# Reading an antibody interface with a DUF7662 domain

The target is a DUF7662 domain-containing protein from Alphaproteobacteria.

Target sequence: MSKYDPLRRFLRRRGTKDVLLTFNEIERIIGGFLPKAAEAPGWWSNTQSPERNRIQSAAWLDAGYHAEPCKERERIRFRQNIDPK

Starting antibody Fv, numbered sequentially along each chain: VH: QVQLVQSGAEVKKPGASVKLSCKASGYNVNEYAMHWVRQAPGQSLEWLGWIIFRYDETQYSQKFQDRVTITRDTSARTSYMELSSLRSGDTAVYFCARSNGFGGGGTLPYWGKGTLVTVSS VL: DIQMTQSPDSLAVSLGERATINCKSSQSLLLESLGLNMLAWYQQKPGQPPKVLIYWADDRVSGVPDRFSASGSGTDFTLTISSLQAADVAVYYCHQTSSKTYTFGQGTKVEIK

Co-folded model of the target and the binder:
Amino acid sequence: MSKYDPLRRFLRRRGTKDVLLTFNEIERIIGGFLPKAAEAPGWWSNTQSPERNRIQSAAWLDAGYHAEPCKERERIRFRQNIDPK
Amino acid sequence: QVQLVQSGAEVKKPGASVKLSCKASGYNVNEYAMHWVRQAPGQSLEWLGWIIFRYDETQYSQKFQDRVTITRDTSARTSYMELSSLRSGDTAVYFCARSNGFGGGGTLPYWGKGTLVTVSS
Amino acid sequence: DIQMTQSPDSLAVSLGERATINCKSSQSLLLESLGLNMLAWYQQKPGQPPKVLIYWADDRVSGVPDRFSASGSGTDFTLTISSLQAADVAVYYCHQTSSKTYTFGQGTKVEIK
């Protein structure tokens, strides 16, 4: 079970098309601190890389969401995958 | 895997102080708060305080704030808890525990084995 | 500090029967922005540190048997063991995580009748 599994559980519980969370709210959900790397938009990528195991993206992808960093700092929008293939 | 290794048992006289240690491994100590919790024989859990290694920030229980000091050495991945002005009621097992939360906002999923402190004349 | 009160202090239940433990907080544990109740349940067996069973008042930790369930919101919370087994003999604690300081309930000892 990864550090980010509570985020997966939270998103599944919420189940709405659009979930907006601040970094502070995400930290309350996961029960831990986001790494400094999370400040970079690329850390929130929805693409799994063969050379990098992104345990954080597995959490929101497994819940059926894509992450989108907002224009405002330290805020992430999670959008439900309406047309998964 | 997360491990919290605590220092050995202590026997102290009333009025003395004790300083206990808790060495963490298997995770980045800056990612989670470290808590100290005690339990007297046959009694309830009592929370003493937490420390955030990243900021060297502490919070203490109101009951203990005048006698407890929690510190850390980040390079040694170790937290210390010192309890002063000991009395017989301080006889307890003292645990360290790692939170799942910034500022201590999460649960305590990982615990050390505890250190018995006995205060007797 | 938020006060946490459990009832009963001890409980004797026959094997296979339901055990129910209540927990009440002096202040609401609901984090309204997220819709989460910041309360956890722990099991402690003799000579061992506590083990977390449930967080967010009702979310079972992975690997915890489904006979453990919990509910509640705001200030009133309940832990239920639907069919008590010998391995469930322990002291159970509620624990609030909604404020800067942490508070445990006084514990409920569960025994087999």

All structures and outcomes here are computed predictions, not measurements.

## Heavy-chain Asn30 to Val, Asn100 to Ser; light-chain Leu31 to Phe, Leu36 to Met

Problem: With the starting design as the reference, what do these four loop replacements do?

Solution: The model rates this candidate less likely to bind. Light-chain Phe31 still packs against target Arg28, and Met36 reaches Ile29 as well as Phe10, but light-chain Trp56 loses target Arg13. The heavy-chain positions barely engage before or after, and no single cause stands out.

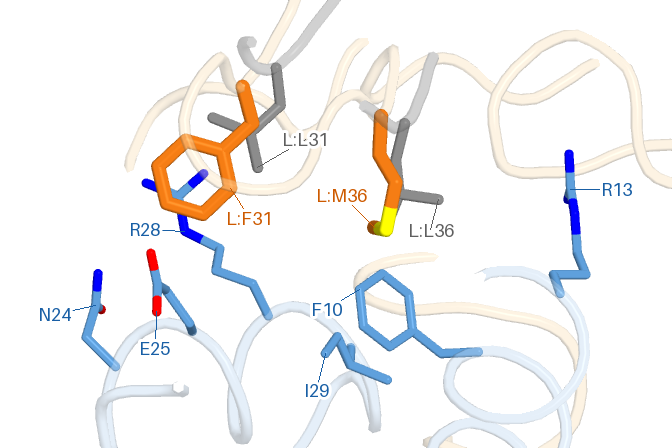
Light-chain Leu31 to Phe and Leu36 to Met near target Phe10, Arg28 and Ile29, with old side chains gray, new ones orange and the target blue. Each close-up shows one of several predicted models, with close polar atoms joined by dashes; only those that persist from model to model count as bonds in the text.

## Heavy-chain Ile52 to Ser; light-chain Trp56 to Gly

Problem: What happens when both CDR2 loops give up a hydrophobic side chain?

Solution: Binding becomes far less likely, by the model. Light-chain Trp56 lies against target Pro6, Arg9, Phe10, Arg13 and Ile29, and glycine keeps none of this. Heavy-chain Ser52 only grazes target Phe33, where isoleucine packs. Lost nonpolar surface is the probable cost.

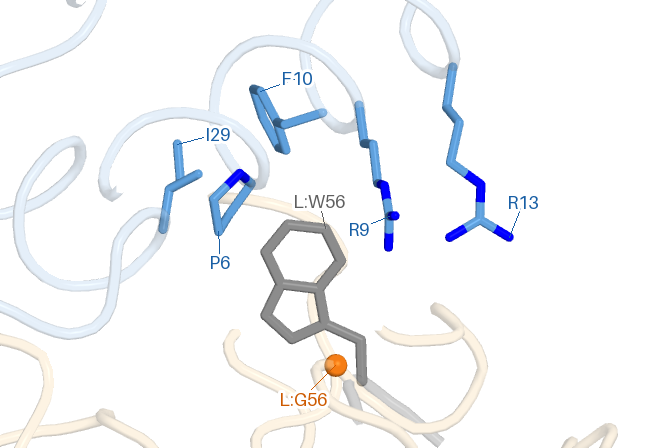
Light-chain Trp56 to Gly beside target Pro6, Arg9, Phe10, Arg13 and Ile29.

## Heavy-chain Glu31 to Ser, Ile52 to Leu; light-chain Tyr55 to His

Problem: How do a lost charge and two conservative replacements fare?

Solution: This candidate is predicted to be less likely to bind. Heavy-chain Leu52 still meets target Phe33, light-chain His55 preserves the hydrogen bond to Arg9, and heavy-chain position 31 stays peripheral. The contacts do not explain the decline.

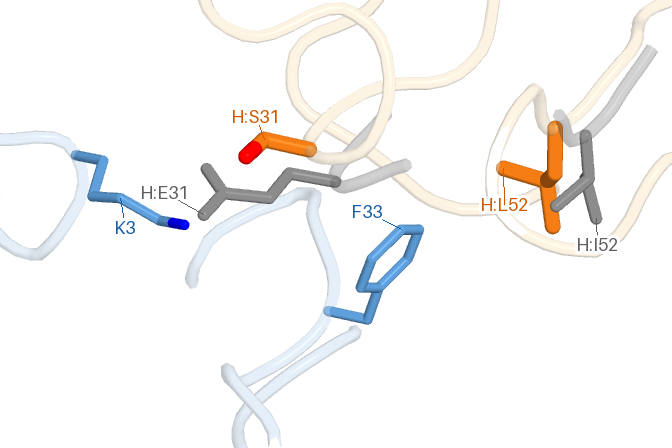
Heavy-chain Glu31 to Ser and Ile52 to Leu near target Lys3 and Phe33.

## Heavy-chain Gly101 to Pro; light-chain Asp58 to Tyr, Asp59 to Tyr, Ser62 to Gly

Problem: What follows from stiffening CDR-H3 and making CDR-L2 more aromatic?

Solution: The modelled chance of binding falls. Light-chain Asp58 and Asp59 form salt bridges with target Arg13, and Asp59 also with Arg9. Of the tyrosines, only Tyr59 engages, packing and hydrogen bonding with Arg13, which probably compensates poorly. Heavy-chain Pro101, lacking an amide hydrogen, trades a backbone bond with target Gly31 for packing against Lys3.

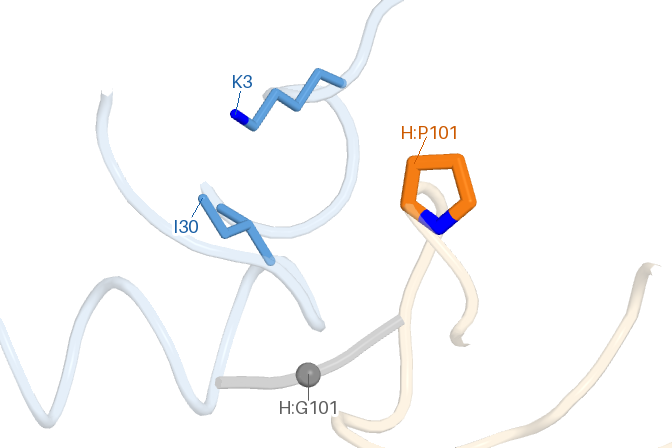
Heavy-chain Gly101 to Pro near target Lys3 and Ile30, with the old binder overlaid on the new pose.

## Heavy-chain Phe102 to Glu; light-chain Asp59 to Glu

Problem: What about a new acid in CDR-H3 and a longer one in CDR-L2?

Solution: The model finds the candidate more likely to bind, so it becomes the reference. Light-chain Glu59 keeps both salt bridges and adds packing against target Arg9. Heavy-chain position 102 moves from target Phe33 to Met1, while heavy-chain Arg54, Ser99 and Asn100 gain hydrogen bonds to the backbone of target Leu34, Gly31 and Ile30, respectively. The heavy chain may sit better, though neither replacement is tested alone.

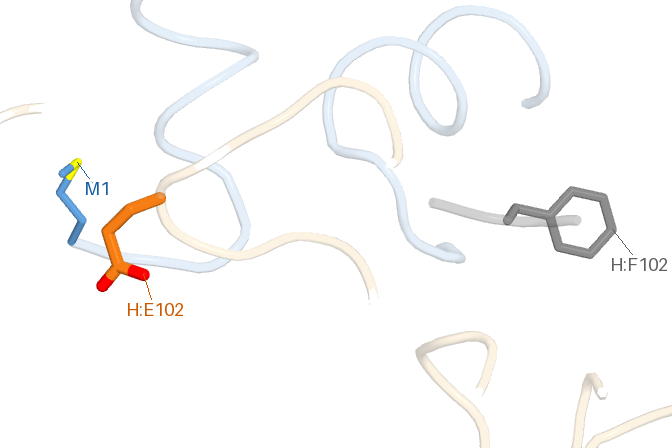
Heavy-chain Phe102 to Glu near target Met1, with the old binder overlaid on the new pose.

## Heavy-chain Gly105 to Leu; light-chain Leu36 to Ile, Arg60 to Gly, Ser98 to Ala

Problem: How does adding bulk to CDR-H3 while trimming light-chain loops turn out?

Solution: Predicted binding is less likely. Heavy-chain Leu105 packs against target Arg28 and Gly31 but forfeits glycine's backbone bond with Ile29. Light-chain Gly60 loses a backbone bond to target Arg9, while Ile36 and Ala98 preserve their contacts. The missing hydrogen bonds may outweigh the added packing.

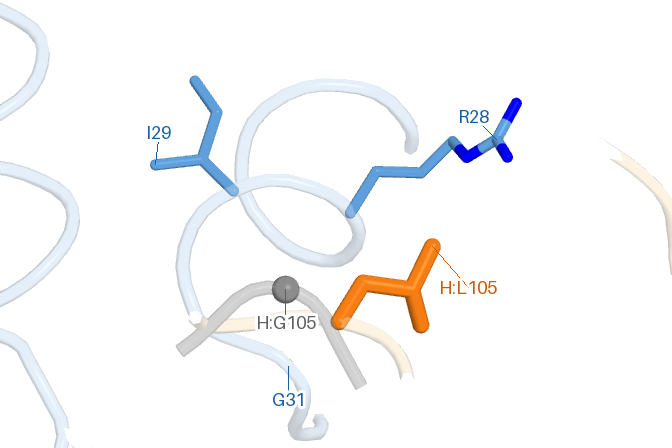
Heavy-chain Gly105 to Leu beside target Arg28, Ile29 and Gly31.

## Heavy-chain Tyr32 to Val; light-chain Tyr55 to Gln, Asp58 to Lys, Ser62 to Thr

Problem: What if two tyrosines go and a CDR-L2 charge reverses?

Solution: By the model, this candidate is much less likely to bind. Heavy-chain Val32 loses tyrosine's packing against target Lys3 and Gly32. Light-chain Gln55 drops the hydrogen bond to target Arg9, and Lys58 the salt bridge to Arg13. A positive charge probably suits this arginine-rich helix poorly.

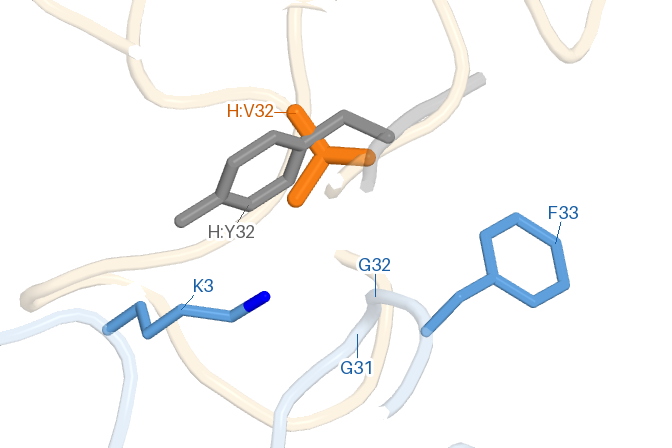
Heavy-chain Tyr32 to Val near target Lys3, Gly31, Gly32 and Phe33.

## Heavy-chain Ala33 to Asp, Asn100 to Val, Glu102 to Ile; light-chain Glu59 to Asp

Problem: What comes of a greasier CDR-H3, a new CDR-H1 acid and a shorter CDR-L2 acid?

Solution: The predicted likelihood of binding drops sharply. Heavy-chain Val100 cannot make asparagine's side-chain hydrogen bond to the target's Ile30 backbone, and heavy-chain Arg54, Ser99 and Gly105 also lose their bonds. Heavy-chain Ile102 shifts to target Gly32 and Phe33, apparently too little compensation. Light-chain Asp59 keeps glutamate's contacts.

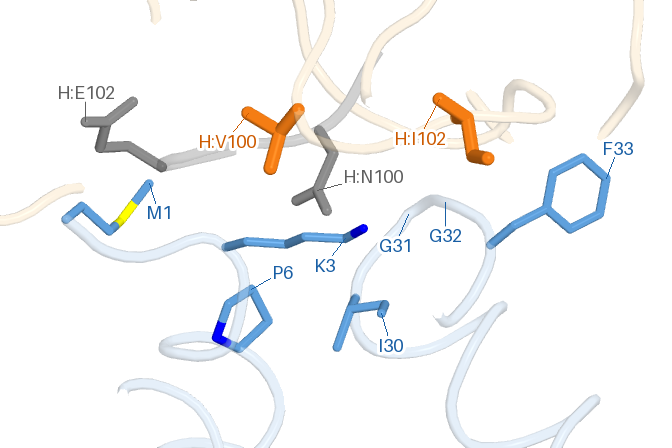
Heavy-chain Asn100 to Val and Glu102 to Ile near target Met1, Ile30, Gly32 and Phe33.

## Heavy-chain Glu31 to Asp, Asn100 to Ile; light-chain Asp58 to Ser

Problem: How does shortening one acid, removing another and adding a CDR-H3 isoleucine fare?

Solution: The model considers binding less likely. Heavy-chain Glu31 forms a salt bridge with target Lys3 in the reference, which Asp31 misses here. Heavy-chain Ile100 exchanges the Ile30 hydrogen bond for packing against Lys3, and light-chain Ser58 loses target Arg13. Each polar loss could contribute.

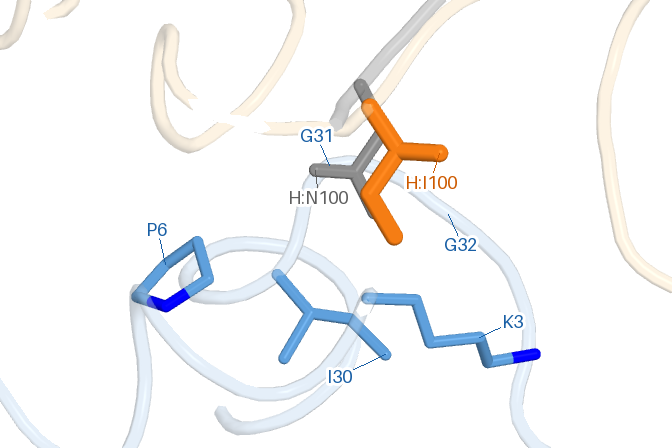
Heavy-chain Asn100 to Ile near target Lys3, Ile30 and Gly31.

## Heavy-chain Gly101 to Thr; light-chain Met38 to Phe, Ala57 to Gly, Ser98 to Tyr

Problem: What do a CDR-H3 threonine, two light-chain rings and a CDR-L2 glycine bring?

Solution: This candidate is more likely to bind, by the model, and becomes the reference. Heavy-chain Thr101 packs against target Met1 and Ser2, whereas glycine only brushes Pro6. Light-chain Phe38 firms up a marginal contact with target Arg28, whose flat guanidinium group suits aromatic partners. Light-chain Tyr98 retains the backbone bond to Arg28, and Gly57 makes no contact. The added packing plausibly helps.

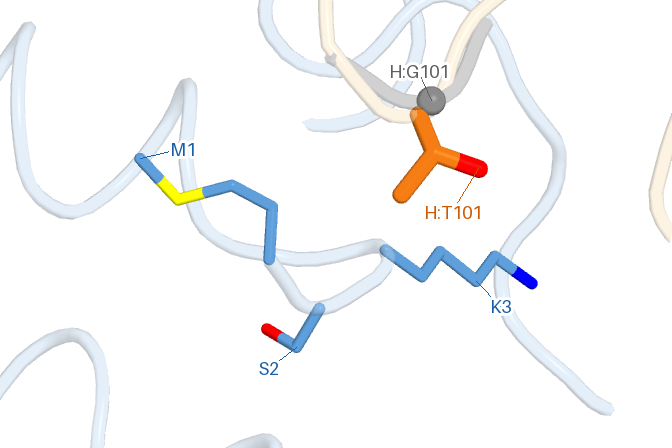
Heavy-chain Gly101 to Thr beside target Met1, Ser2 and Lys3.

## Heavy-chain Asn30 to Asp, Asn100 to Leu; light-chain Leu34 to Ile, Tyr98 to Asp

Problem: What is the effect of two added acids and two branched hydrophobic replacements?

Solution: Binding is less likely in the prediction. Light-chain Ile34 reproduces leucine's contacts, so the cause may lie elsewhere. Heavy-chain Leu100 loses target Ile30 and Gly31, light-chain Asp98 loses Arg28, and heavy-chain Glu31, next to the new Asp30, lets go of Lys3 and Phe33.

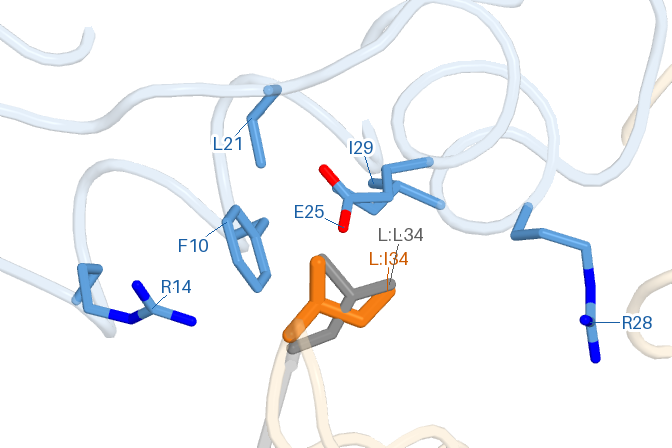
Light-chain Leu34 to Ile among target Phe10, Arg14, Glu25 and Ile29.

## Heavy-chain Glu31 to Asp, Asn100 to Ser, Thr101 to Ser; light-chain Val61 to Glu

Problem: How do three shorter heavy-chain residues and another CDR-L2 acid compare?

Solution: They leave the candidate less likely to bind, by the model. Heavy-chain Ser101 finds hydrogen bonds to target Lys3 and Ile30 but leaves Met1 and Ser2. Heavy-chain Ser100 loses its bond to Ile30, and Asp31 its bonds to Lys3 and Phe33, losses that seem to dominate. Light-chain Glu61 reaches nothing.

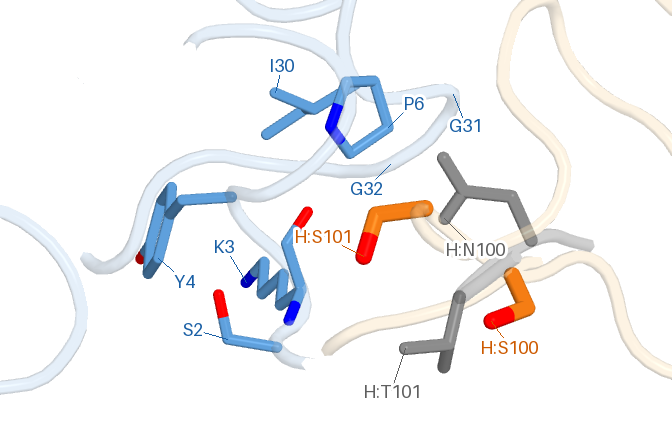
Heavy-chain Asn100 to Ser and Thr101 to Ser near target Ser2, Lys3 and Ile30.

## Heavy-chain Glu31 to Leu, Thr101 to Trp; light-chain Trp56 to Met

Problem: What if CDR-H3 gains a tryptophan, CDR-L2 loses one and CDR-H1 turns greasier?

Solution: The model makes binding far less likely. Of tryptophan's partners, light-chain Met56 keeps only target Ile29, suggesting that a flexible chain cannot replace the broad ring. Heavy-chain Leu31 packs against target Phe33 but gives up the Lys3 salt bridge, and Trp101 merely skims Pro6.

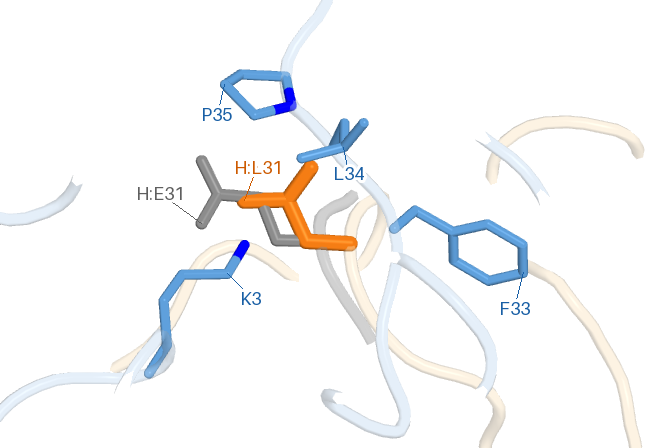
Heavy-chain Glu31 to Leu near target Lys3 and Phe33.

## Heavy-chain Glu31 to Phe; light-chain Leu34 to Lys, Phe38 to Lys

Problem: What do a CDR-H1 ring and two CDR-L1 lysines do?

Solution: The candidate is far less likely to bind, and the model cannot place it reliably. In the reference, light-chain Leu34 packs against target Phe10, Glu25 and Ile29 beside Arg14, and Phe38 against Arg28. Lysines would plausibly spoil this packing and repel the arginines, while heavy-chain Phe31 cannot form a salt bridge with target Lys3.

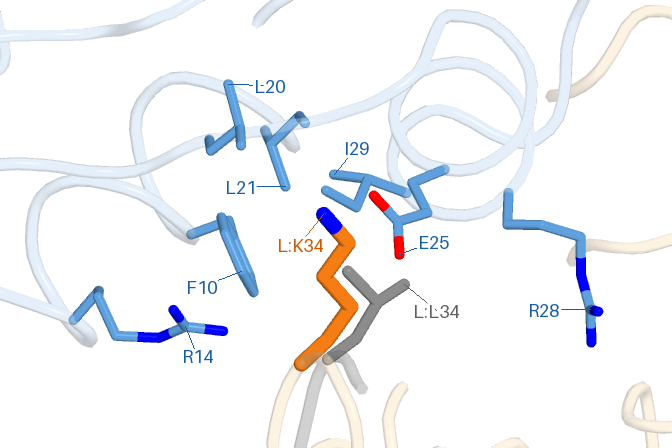
Light-chain Leu34 to Lys, overlaid on the reference pose, near target Phe10, Arg14, Glu25 and Ile29.

## Light-chain Leu31 to Gly, Leu34 to Pro, Tyr98 to Ser

Problem: How do smaller residues in CDR-L1 and CDR-L3 fare?

Solution: Modelled binding becomes much less likely, with no dependable pose. Serine at light-chain 98 already bonds to target Arg28 in earlier designs, so suspicion falls on CDR-L1. Glycine and proline could reshape that loop, disturbing Leu34's packing and its backbone bond to target Arg14.

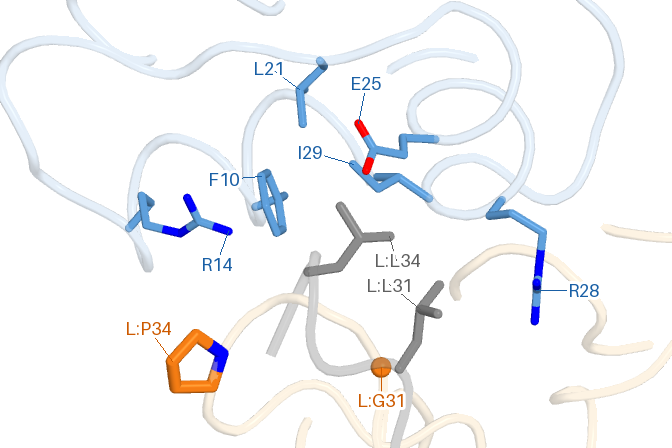
Light-chain Leu31 to Gly and Leu34 to Pro, overlaid on the reference pose, near target Phe10, Arg14 and Arg28.

## Heavy-chain Tyr32 to Val; light-chain Trp56 to Arg, Tyr98 to Trp

Problem: What results from replacing three aromatic residues together?

Solution: The model judges binding far less likely and settles on no trustworthy arrangement. Light-chain Arg56 would put a positive charge where tryptophan rests against target Arg9 and Arg13. Heavy-chain Val32 again removes the ring that meets target Lys3 and Gly32. Both explanations remain inferences.

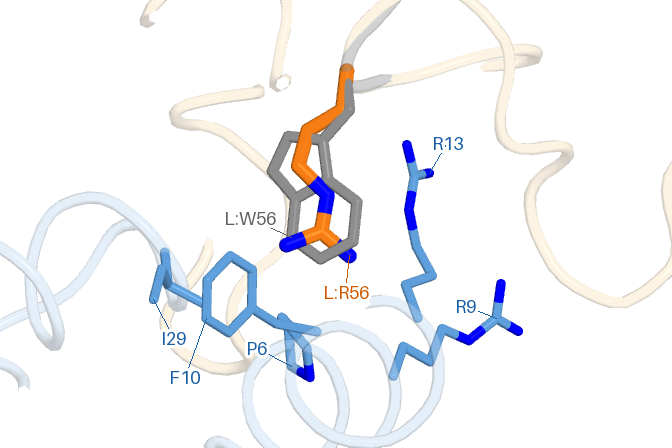
Light-chain Trp56 to Arg, overlaid on the reference pose, near target Arg9, Phe10 and Arg13.

## Heavy-chain Thr101 to Gly; light-chain Leu34 to Glu

Problem: What happens with glycine back in CDR-H3 and an acid in CDR-L1?

Solution: This candidate comes out less likely to bind, by the model. Light-chain Glu34 gains a salt bridge with target Arg14 and packs against Phe10 and Leu21, but loses Ile29 and sits near Glu25, where repulsion may offset the gain. Heavy-chain Gly101 trades packing against target Met1 and Ser2 for a backbone bond to Arg9.

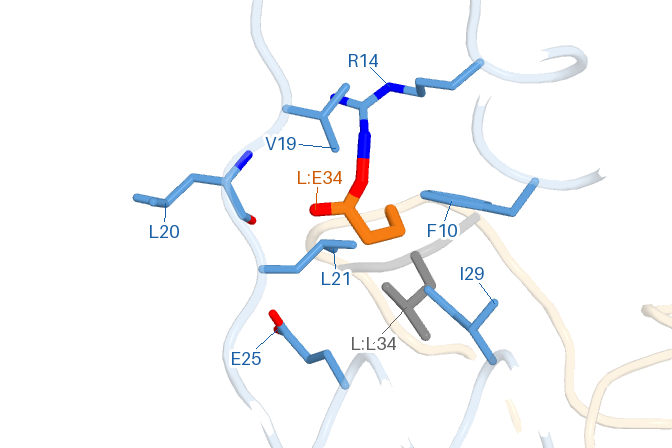
Light-chain Leu34 to Glu among target Phe10, Arg14, Leu21 and Glu25.

## Heavy-chain Glu31 to Asp, Tyr55 to Lys, Pro109 to Gly

Problem: How does one replacement in each heavy-chain CDR turn out?

Solution: Binding is predicted to be more likely, and this candidate becomes the reference. Heavy-chain Asp31 keeps the salt bridge to target Lys3 and the backbone bond to Phe33, and adds packing against Lys3. Heavy-chain Ala33 gains target Phe33 and light-chain Leu36 gains Arg13, although light-chain Trp56 loses Ile29 and Glu59 its Arg9 salt bridge. Asp31 misses the Lys3 bridge in two earlier candidates, so context matters, and heavy-chain Lys55 and Gly109, which make no contact, may act indirectly.

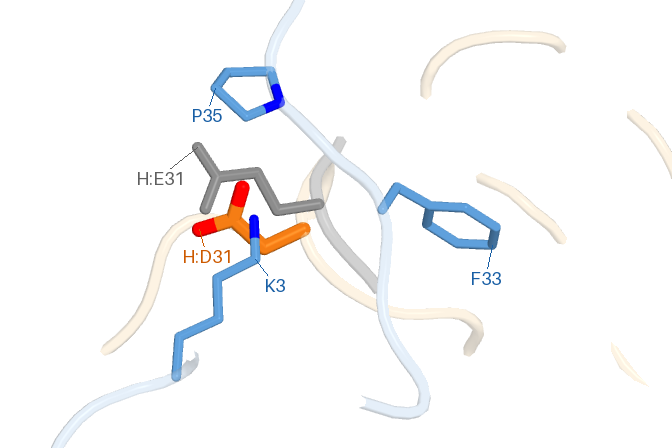
Heavy-chain Glu31 to Asp beside target Lys3, Phe33 and Pro35.

## What the predictions favor

This last reference is the best design overall, with a confidently modelled interface, and is predicted to be far more likely to bind than the start. It carries heavy-chain Asp31, Lys55, Thr101, Glu102 and Gly109, and light-chain Phe38, Gly57, Glu59 and Tyr98.

Final sequence: VH: QVQLVQSGAEVKKPGASVKLSCKASGYNVNDYAMHWVRQAPGQSLEWLGWIIFRKDETQYSQKFQDRVTITRDTSARTSYMELSSLRSGDTAVYFCARSNTEGGGGTLGYWGKGTLVTVSS VL: DIQMTQSPDSLAVSLGERATINCKSSQSLLLESLGLNFLAWYQQKPGQPPKVLIYWGDERVSGVPDRFSASGSGTDFTLTISSLQAADVAVYYCHQTYSKTYTFGQGTKVEIK

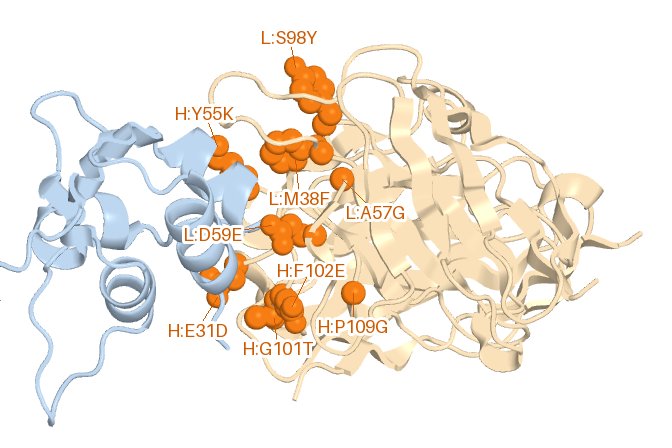
The final complex, with the target pale blue, the binder pale orange and side chains that differ from the start as orange spheres.

Because replacements come in groups, individual preferences are inferred. Against the target helix bearing Arg9, Phe10 and Arg13, the predictions favor a broad ring, light-chain Trp56, supported by acids at light-chain 58 and 59 and heavy-chain 102. Target Phe10 and Ile29 suit the nonpolar light-chain Leu34, with Leu36 alongside, and Arg28 suits the aromatic Phe38.

On the heavy chain, they favor an acid at 31 for target Lys3, Tyr32 against Gly31 and Gly32, Ala33 and Ile52 against Phe33, and Thr101 against Met1 and Ser2. Heavy-chain Arg54, Ser99 and Gly105 supply hydrogen bonds to the target's backbone. Heavy-chain Asn100 also seems worth keeping: its final contacts do not show why, but every candidate replacing it fares worse.

The predictions argue against positive charges facing the target's arginines, charge or proline at light-chain 34, removing light-chain Trp56 or heavy-chain Tyr32, and giving up backbone hydrogen bonds for hydrophobic bulk.